Biochemist: The target is a bacterial YCII-related domain-containing protein, and its sequence is MNLWQYLNFVNKAEEMEMGKQLVLVGLVEPKKDKVEAFNEWYLGNHVEDTFNCPAITSVRCFKAQKGFLGDAPSGYMTIYEFEVEDAEVAEKLLGEYQSDPDSWEKREPNNGSMEIVGAGWYLEEIAFS
The starting binder, a nanobody numbered sequentially along its chain, is QVQLVESGGGLVQAGGSLRLSCAASGITSSINAVGWYRQAPGKERELVAGILIKFGDTYYADSVKGRFTISRDNAKNTVYLQMNSLKPEDTAVYYCAAQLWLSNSPDYWGQGTQVTVSS

Backbone model:
């Protein structure tokens, strides 16, 4: 196989594997009087617990360092990568996982320690690396 | 934040019916699921019915299937538990609980409402 044939094959294979990365971005922070409880639950258990959702392929949690244009929108930003591209499908799969009654007794409760600032579904439009 | 208020409990004869309501206030769009739990004296709390608020999927414990129906009115931010063919063993304090998005367990609980079924 010459270089031109290889490049053409790779381009066709990439066209056949045309998946776009769907993410859920969660913006959360501890309630003021429950910071220690939030840190123990959210960072110590909950993020990993959510990664066990079968539809999730990666989770990264970022702590705000500073504002740039205005304040950072929340104390934490958690980015969940999903293996499906359809946000409605992903949302249903996540909702079923998070509300699974067989698992609630085994999962650590947040004890009302989390404030949800916002969340949204984003589909990859362009990527560079 | 979310607040939950139950209503509709009371005393009823065996075979009768009651309808419980769970009214949610606050940031209700953050709610993924609502569940009804019950706890009788000396017993562990148990989940009896649940509903996904957006999707409408429901869950029932085996002990209440065919007798209890969970439903929602999203315009009123209210979840209902219709309890038919009540038995003395259904006597308990009933609690509604909300499981929020981005959490993996129920985070907010109502105060509870007493249901007493006399024979």
């Amino acid at each position: 196989m010459n270089l031109w044939q290889y490049l053409n094959f790779v381009n066709k294979a990439e066209e056949m594997e045309m998946g776009k990365q769907l993410v859920l971005v969660g913006l959360v922070e501890p309630k003021k009087d429950k910071v220690e409880a939030f840190n123990e639950w959210y960072l110590g258990n909950h993020v990993e617990d959510t990664f066990n959702c079968p539809a999730i392929t990666s989770v990264r949690c970022f702590k705000a360092q500073k504002g740039f244009l205005g304040d950072a929108p929340s104390g934490y930003m958690t980015i969940y990568e999903f293996e499906v591209e359809d946000a409605e499908v992903a949302e249903k799969l996540l909702g079923e996982y998070q509300s699974d009654p067989d698992s609630w007794e085994k999962r650590e409760p947040n004890n009302g320690s989390m404030e949800i600032v916002g969340a949204g579904w984003y589909l990859e439009e362009i990527a560079f690396s | 934040q979310v607040q939950l208020v139950e209503s509709g409990g009371g005393l009823v004869q065996a075979g009768g019916s009651l309808r419980l309501s769970c009214a949610a206030s606050g940031i209700t769009s953050s709610i993924n699921a609502v569940g009804w739990y019950r706890q009788a004296p000396g017993k562990e709390r148990e989940l009896v019915a649940g509903i996904l608020i957006k999707f409408g999927d429901t869950y029932y414990a085996d002990s209440v299937k065919g007798r209890f129906t969970i439903s929602r009115d999203n315009a009123k931010n209210t979840v209902y538990l219709q309890m038919n063919s009540l038995k003395p063993e259904d006597t308990a304090v009933y609690y509604c609980a909300a499981q929020l998005w981005l959490s993996n367990s129920p985070d907010y609980w109502g105060q509870g409402t007493q249901v007493t079924v006399s024979s």

Structural biologist: Both the structures and the verdicts on binding here are computed by structure prediction; none has been measured.

Biochemist: The first round makes two swaps in CDR3, S103T and D107E. S103 bonds through its backbone to the target's Q98 and through its side chain to N110, which D107 also hydrogen-bonds. What happens?

Structural biologist: The pair is expected to help, so it becomes the working design. The contacts don't explain why: T103 keeps only the backbone bond to Q98, and E107 merely grazes the target's N110 and G112.

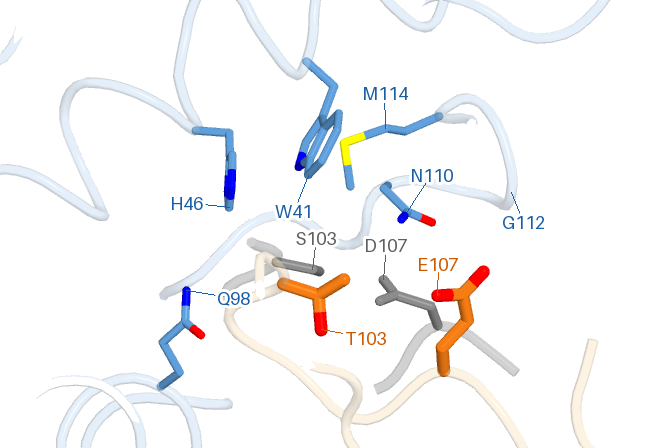
Close-up of S103T and D107E, with old side chains gray, new ones orange and target residues, including Q98 and N110, blue. Dashes in these pictures mark polar contacts in a single prediction; only those that persist from model to model count as bonds in the text.

Biochemist: Next come A33R in CDR1 and Q99M in CDR3. A33 hardly meets the target's S99, while Q99 lies against Q98, S99 and W104. Does the pair help?

Structural biologist: No, it is expected to hurt badly, and the working design stays. R33 reaches the target's S99 and W104, but M99 holds nothing steadily. Losing Q99's polar side chain may matter, though the two swaps can't be separated.

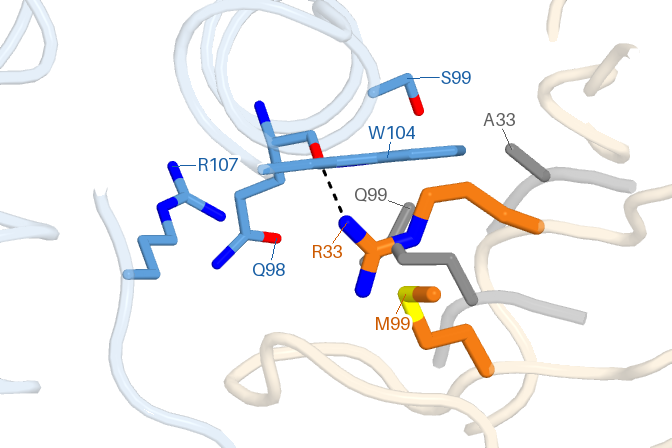
Close-up of A33R and Q99M beside the target's Q98, S99, W104 and R107.

Biochemist: This round joins K54M in CDR2 with L102H and S105K in CDR3. K54 forms salt bridges with the target's E88 and E91. L102 bonds through its backbone to H46 and Q98 and rests on I116; S105 makes only slight contact. How does the trio fare?

Structural biologist: The predicted effect is negative, and large. The model finds no placement it trusts, so there are no new contacts to read. One plausible cost is M54's missing positive charge opposite two acids, but any of the three could be to blame.

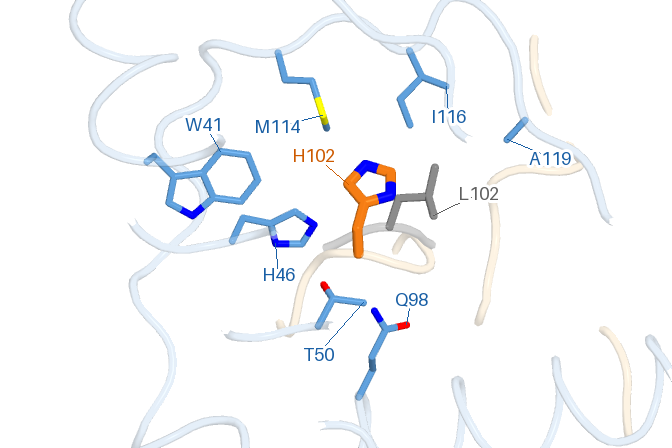
Close-up of L102H near the target's H46, Q98, M114 and I116.

Biochemist: Now a single CDR1 swap on the working design, S30L. S30 has no steady contact with the target. Does a greasy side chain change anything?

Structural biologist: It is expected to be a stronger binder, and L30 is carried forward. L30 now covers the target's I116, probably a case of greasy meeting greasy. Nearby, the binder's Q1 gains contacts with E115 and I116, and L100 also settles on I116.

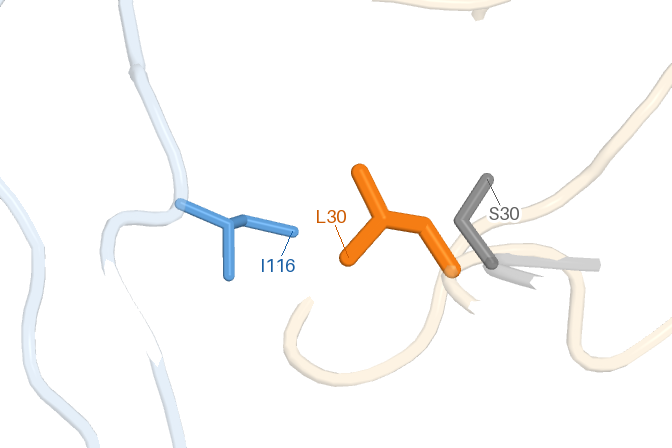
Close-up of S30L at the target's I116.

Biochemist: The next pair is N32Y in CDR1 and Y108T in CDR3. N32's side chain bonds to the backbone of the target's G95, and Y108 hydrogen-bonds K31. What do the predictions say?

Structural biologist: A much weaker binder is expected, so neither swap is kept. Y32 spreads over the target's G95, Q98 and S99 and bonds to Q98's backbone instead, while T108 touches nothing steadily. Tyrosine's bulk may disturb the fit, since L102 loses its backbone bond to Q98, but Y108T could contribute.

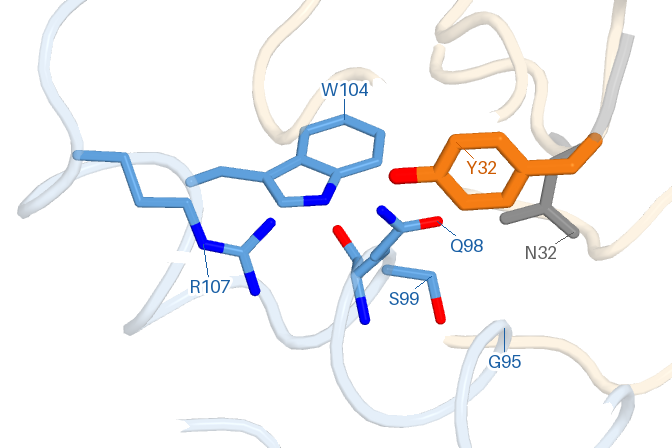
Close-up of N32Y alongside the target's G95, Q98, S99, W104 and R107.

Biochemist: Three neighbors in CDR3 change together here: W101M, L102R and T103L. W101 sits against the target's E91, L94 and G95, L102 has its bonds to H46 and Q98 and its place on I116, and T103 bonds through its backbone to Q98. Can the loop take it?

Structural biologist: Apparently not: the predicted effect is strongly negative, and the working design is unchanged. No reliable placement emerges. R102 would put a charge where a greasy side chain meets I116, a likely problem, but the round can't single it out.

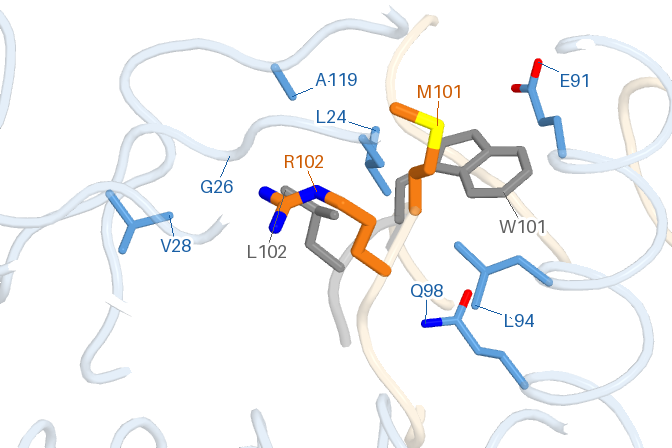
Close-up of W101M and L102R near the target's L24, E91, L94 and Q98.

Biochemist: This round spreads out: A33L in CDR1, Y59F in CDR2 and S105E in CDR3. A33 and S105 touch the target only lightly, and Y59 lies on P101. Is it an improvement?

Structural biologist: It is expected to hurt, and by a wide margin. That isn't obvious from the new contacts: L33 meets the target's S99 and W104, and E105 reaches P109 and N110. However, F59 loses P101, and the binder's N32 and Q99 lose packing too. Which swap is responsible stays open.

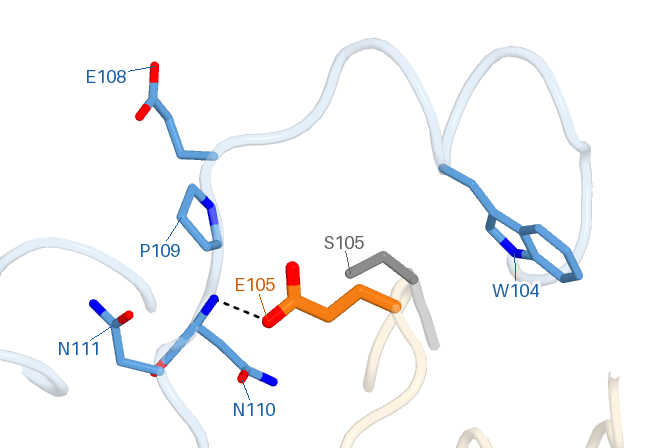
Close-up of S105E near the target's W104, E108, P109 and N110.

Biochemist: N32Y returns, now with Q99M. N32 still bonds to G95's backbone, and Q99 touches the target's Q98, S99 and W104. Does the new pairing do better?

Structural biologist: It is expected to be a far weaker binder, so the working design holds. Y32 again moves to the target's Q98, and M99 keeps only W104. As before, tyrosine may be too large to replace asparagine here, though Q99M may share the blame.

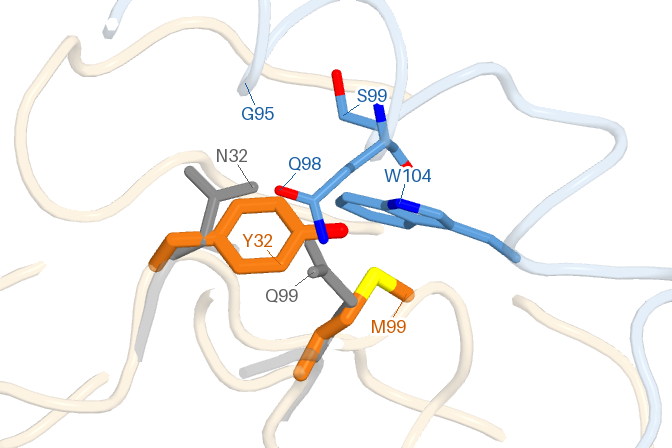
Close-up of N32Y and Q99M with the target's G95, Q98, S99 and W104.

Biochemist: Next are F55Y in CDR2 and Y108N in CDR3. F55 lies on the target's E91 and K92, and Y108 hydrogen-bonds K31. What is the effect?

Structural biologist: Almost none is predicted, so the swaps are not adopted. Y55 hydrogen-bonds the target's E91 and still covers K92, while N108 makes no steady contact. Tyrosine keeps the aromatic ring, which may be why position 55 tolerates it, unless a gain there hides a loss at 108.

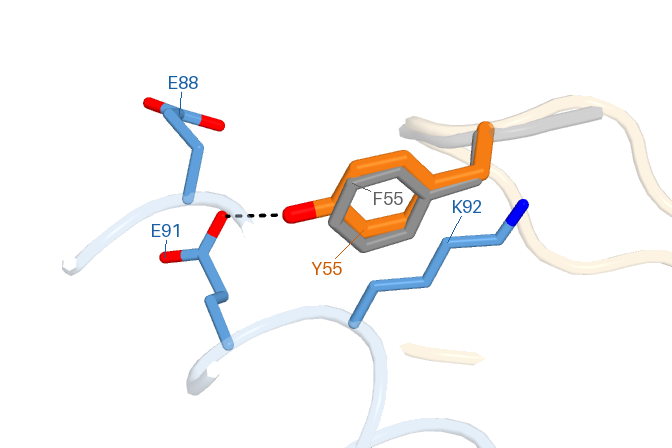
Close-up of F55Y by the target's E88, E91 and K92.

Biochemist: One CDR2 swap now: L52Q. L52 only brushes the target's G95, E96 and S99. Does a polar side chain find more to do?

Structural biologist: It does, but binding is expected to stay about level, and L52 remains. Q52 bonds to the backbone of the target's G95. Perhaps that one polar contact is simply too little to shift the balance.

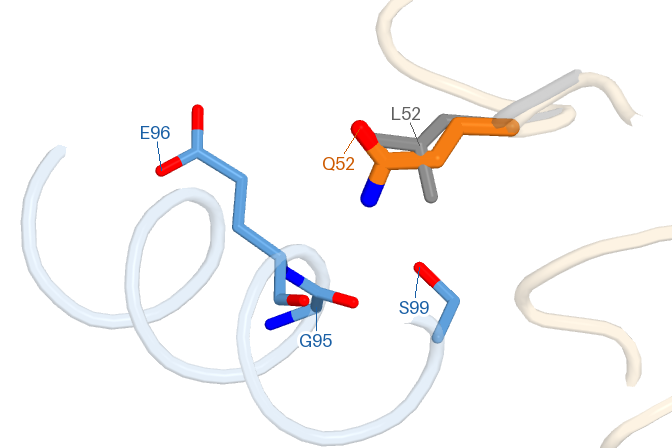
Close-up of L52Q beside the target's G95, E96 and S99.

Biochemist: N32 is changed alone this time, to aspartate: N32D. The old side chain bonds to the backbone of the target's G95. Is such a close relative accepted?

Structural biologist: No; the predicted effect is negative and large, and N32 stays. D32 bonds to the target's S99 instead of G95, and L102's backbone bond to Q98 disappears. The two side chains are nearly the same size, so the new negative charge is the likely culprit.

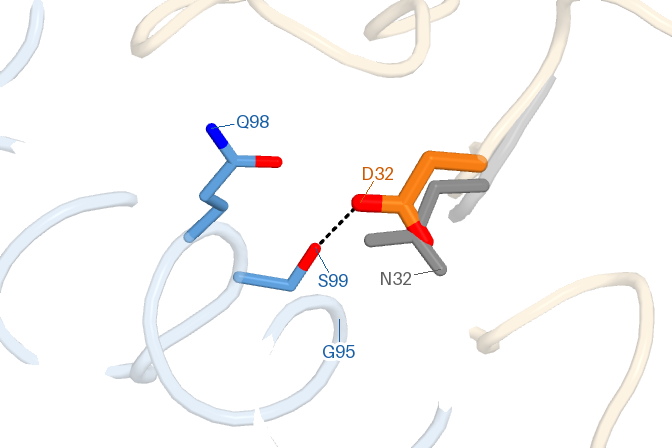
Close-up of N32D near the target's G95, Q98 and S99.

Biochemist: Three CDR2 swaps follow: F55I, D57R and Y59D. F55 covers the target's E91 and K92, D57 forms a salt bridge with K92 but sits near the like-charged E96, and Y59 rests on P101. What does the trio do?

Structural biologist: It is expected to hurt severely, and the working design stands. I55 keeps only K92, R57 pairs with the target's E96 but now crowds K92 with like charge, and D59 touches nothing steadily. Reversing the charge at 57 seems to trade one clash for another, though the losses can't be divided among the three.

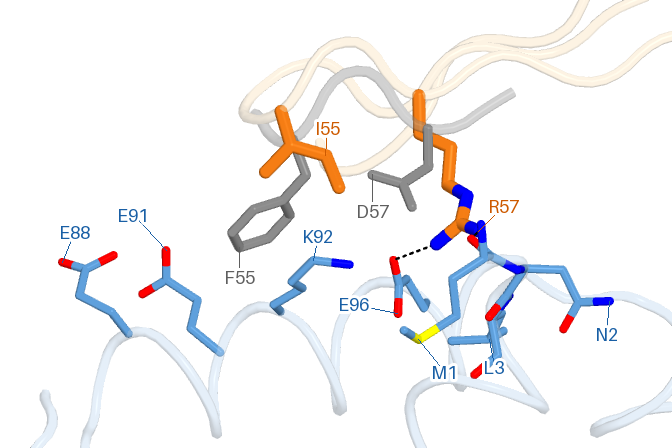
Close-up of F55I and D57R around the target's E88, E91, K92 and E96.

Biochemist: Now A33W in CDR1, L52R in CDR2 and S105D in CDR3. All three old residues make only light contact, A33 with the target's S99, L52 with G95, E96 and S99, and S105 with Q98, W104, E108 and P109. Do larger or charged side chains pay off?

Structural biologist: Together they are expected to give a stronger binder, and all three join the working design. W33 covers the target's S99 and W104, R52 lies on E96 and bonds to S99, and D105 reaches W104, P109 and N110. R52's positive charge suits the acidic E96, a probable part of the gain. It comes despite D57 losing its salt bridge with K92 and Y59 losing P101.

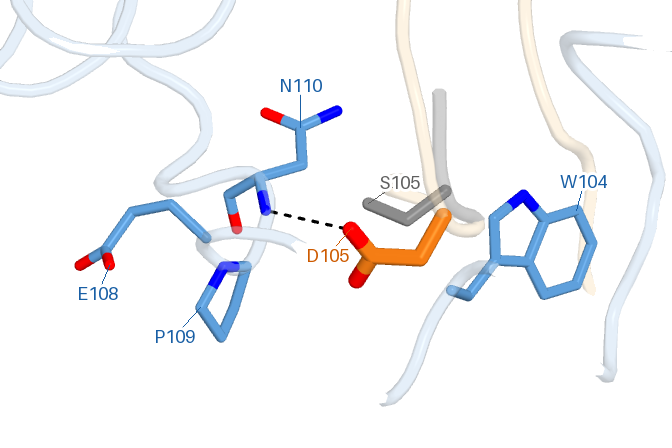
Close-up of S105D at the target's W104, E108, P109 and N110.

Biochemist: Two of those positions change again, as W33Q and D105Y, along with L102R. W33 and D105 have the contacts just described, and L102 still bonds to H46 and Q98 and rests on I116. Does this build on the gain?

Structural biologist: It is expected to be a much weaker binder, so the working design is kept. The model offers no dependable placement. Q33 gives up a broad aromatic surface and R102 again brings charge to a greasy spot; either could matter.

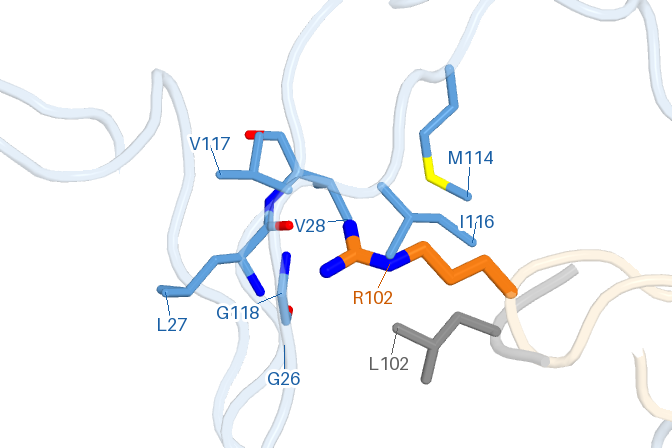
Close-up of L102R, laid onto the earlier design's pose, near the target's G26, M114 and I116.

Biochemist: This round has F55L, L102D and Y108P. F55 lies on the target's E91 and K92, L102 has its usual contacts, and Y108 hydrogen-bonds K31. How does it come out?

Structural biologist: Far worse, by the predictions, and nothing is carried forward. Again the placement can't be trusted. A negative charge at 102, beside the target's I116, is a likely fault, but not one this round isolates.

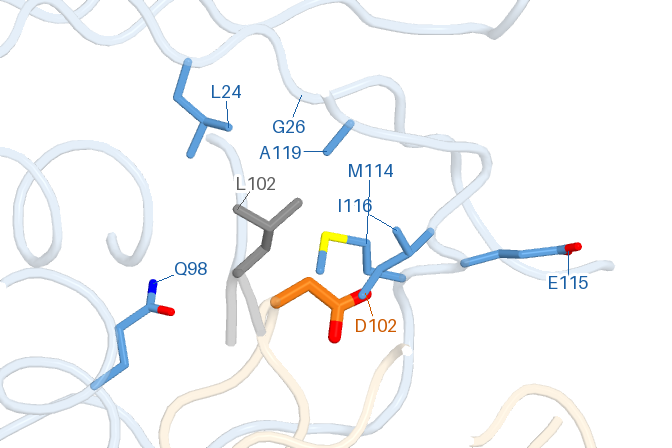
Close-up of L102D, laid onto the earlier design's pose, near the target's Q98, M114 and I116.

Biochemist: T103V tests one CDR3 residue by itself. In the working design T103 lies close to the target's W41, H46, Q98, N110, M114 and I116 without a firm hold on any. Does valine serve as well?

Structural biologist: It is expected to hurt, plainly though not drastically, so T103 stays. V103 rests on the target's N110, but R52, Q99 and D105 each lose a contact. Valine has much the same shape as threonine without the hydroxyl, which suggests that a polar group is useful here.

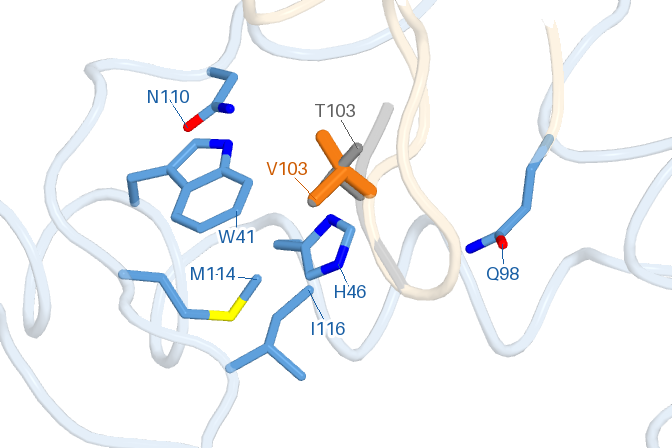
Close-up of T103V among the target's W41, H46, Q98, N110, M114 and I116.

Biochemist: N32G in CDR1 is paired with N104T in CDR3. N32 bonds to the backbone of the target's G95, and N104 hydrogen-bonds R107 and lies against W104. Can both asparagines go?

Structural biologist: The predicted effect is strongly negative, and the working design is unchanged. No convincing placement appears. Glycine has no side chain to reach G95, a probable loss, but N104T may be as costly.

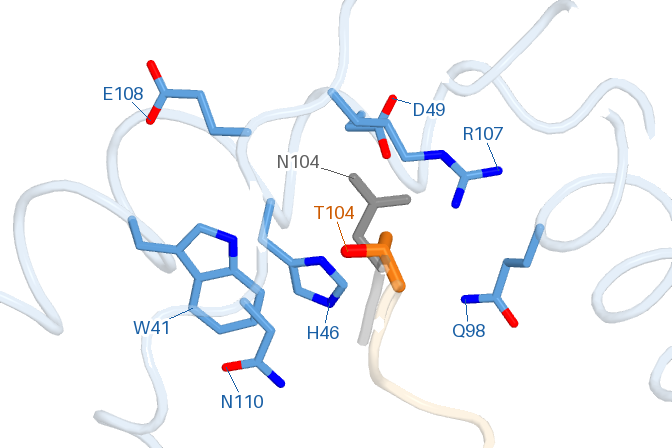
Close-up of N104T near the target's H46, D49, Q98, R107 and N110.

Biochemist: Which design is the overall best, then?

Structural biologist: The one from the round that brought in W33, R52 and D105, which also carries T103, E107 and L30. It is expected to bind far more strongly than the start: QVQLVESGGGLVQAGGSLRLSCAASGITSLINWVGWYRQAPGKERELVAGIRIKFGDTYYADSVKGRFTISRDNAKNTVYLQMNSLKPEDTAVYYCAAQLWLTNDPEYWGQGTQVTVSS

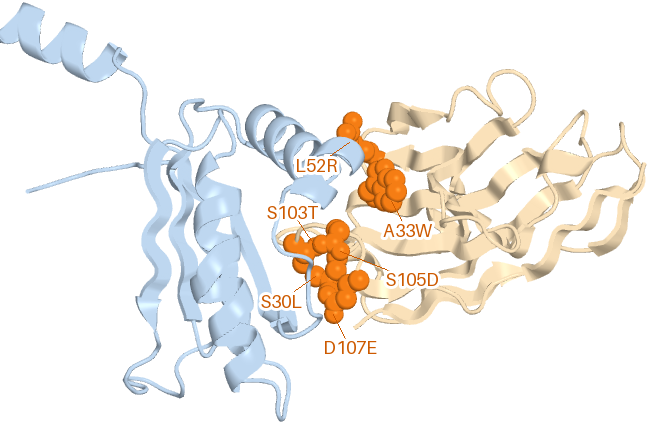
The whole final complex, target pale blue and binder pale orange, with side chains that differ from the start as orange spheres.

Biochemist: What does this target want from a binder?

Structural biologist: The predictions favor asparagine at 32, bonded to G95's backbone: aspartate alone is costly, and tyrosine and glycine fail in company. They favor leucine at 30 over I116 and threonine, not valine, at 103.

Other lessons are less certain because swaps came together. Tryptophan at 33, arginine at 52 near E96 and aspartate at 105 succeed as a set, while arginine, leucine and glutamine at 33 appear only in failing groups. Leucine at 102 looks worth keeping, since histidine, arginine and aspartate all sit in failures. The same caution protects K54 opposite E88 and E91, W101 against L94, Q99 near W104, and N104 by R107. At 55 an aromatic ring seems safest, and 108 may be more forgiving.

What to avoid, then, is charge at 32, probably charge at 102, and judging a swap by its contact count: several rounds gain contacts and are still expected to bind worse.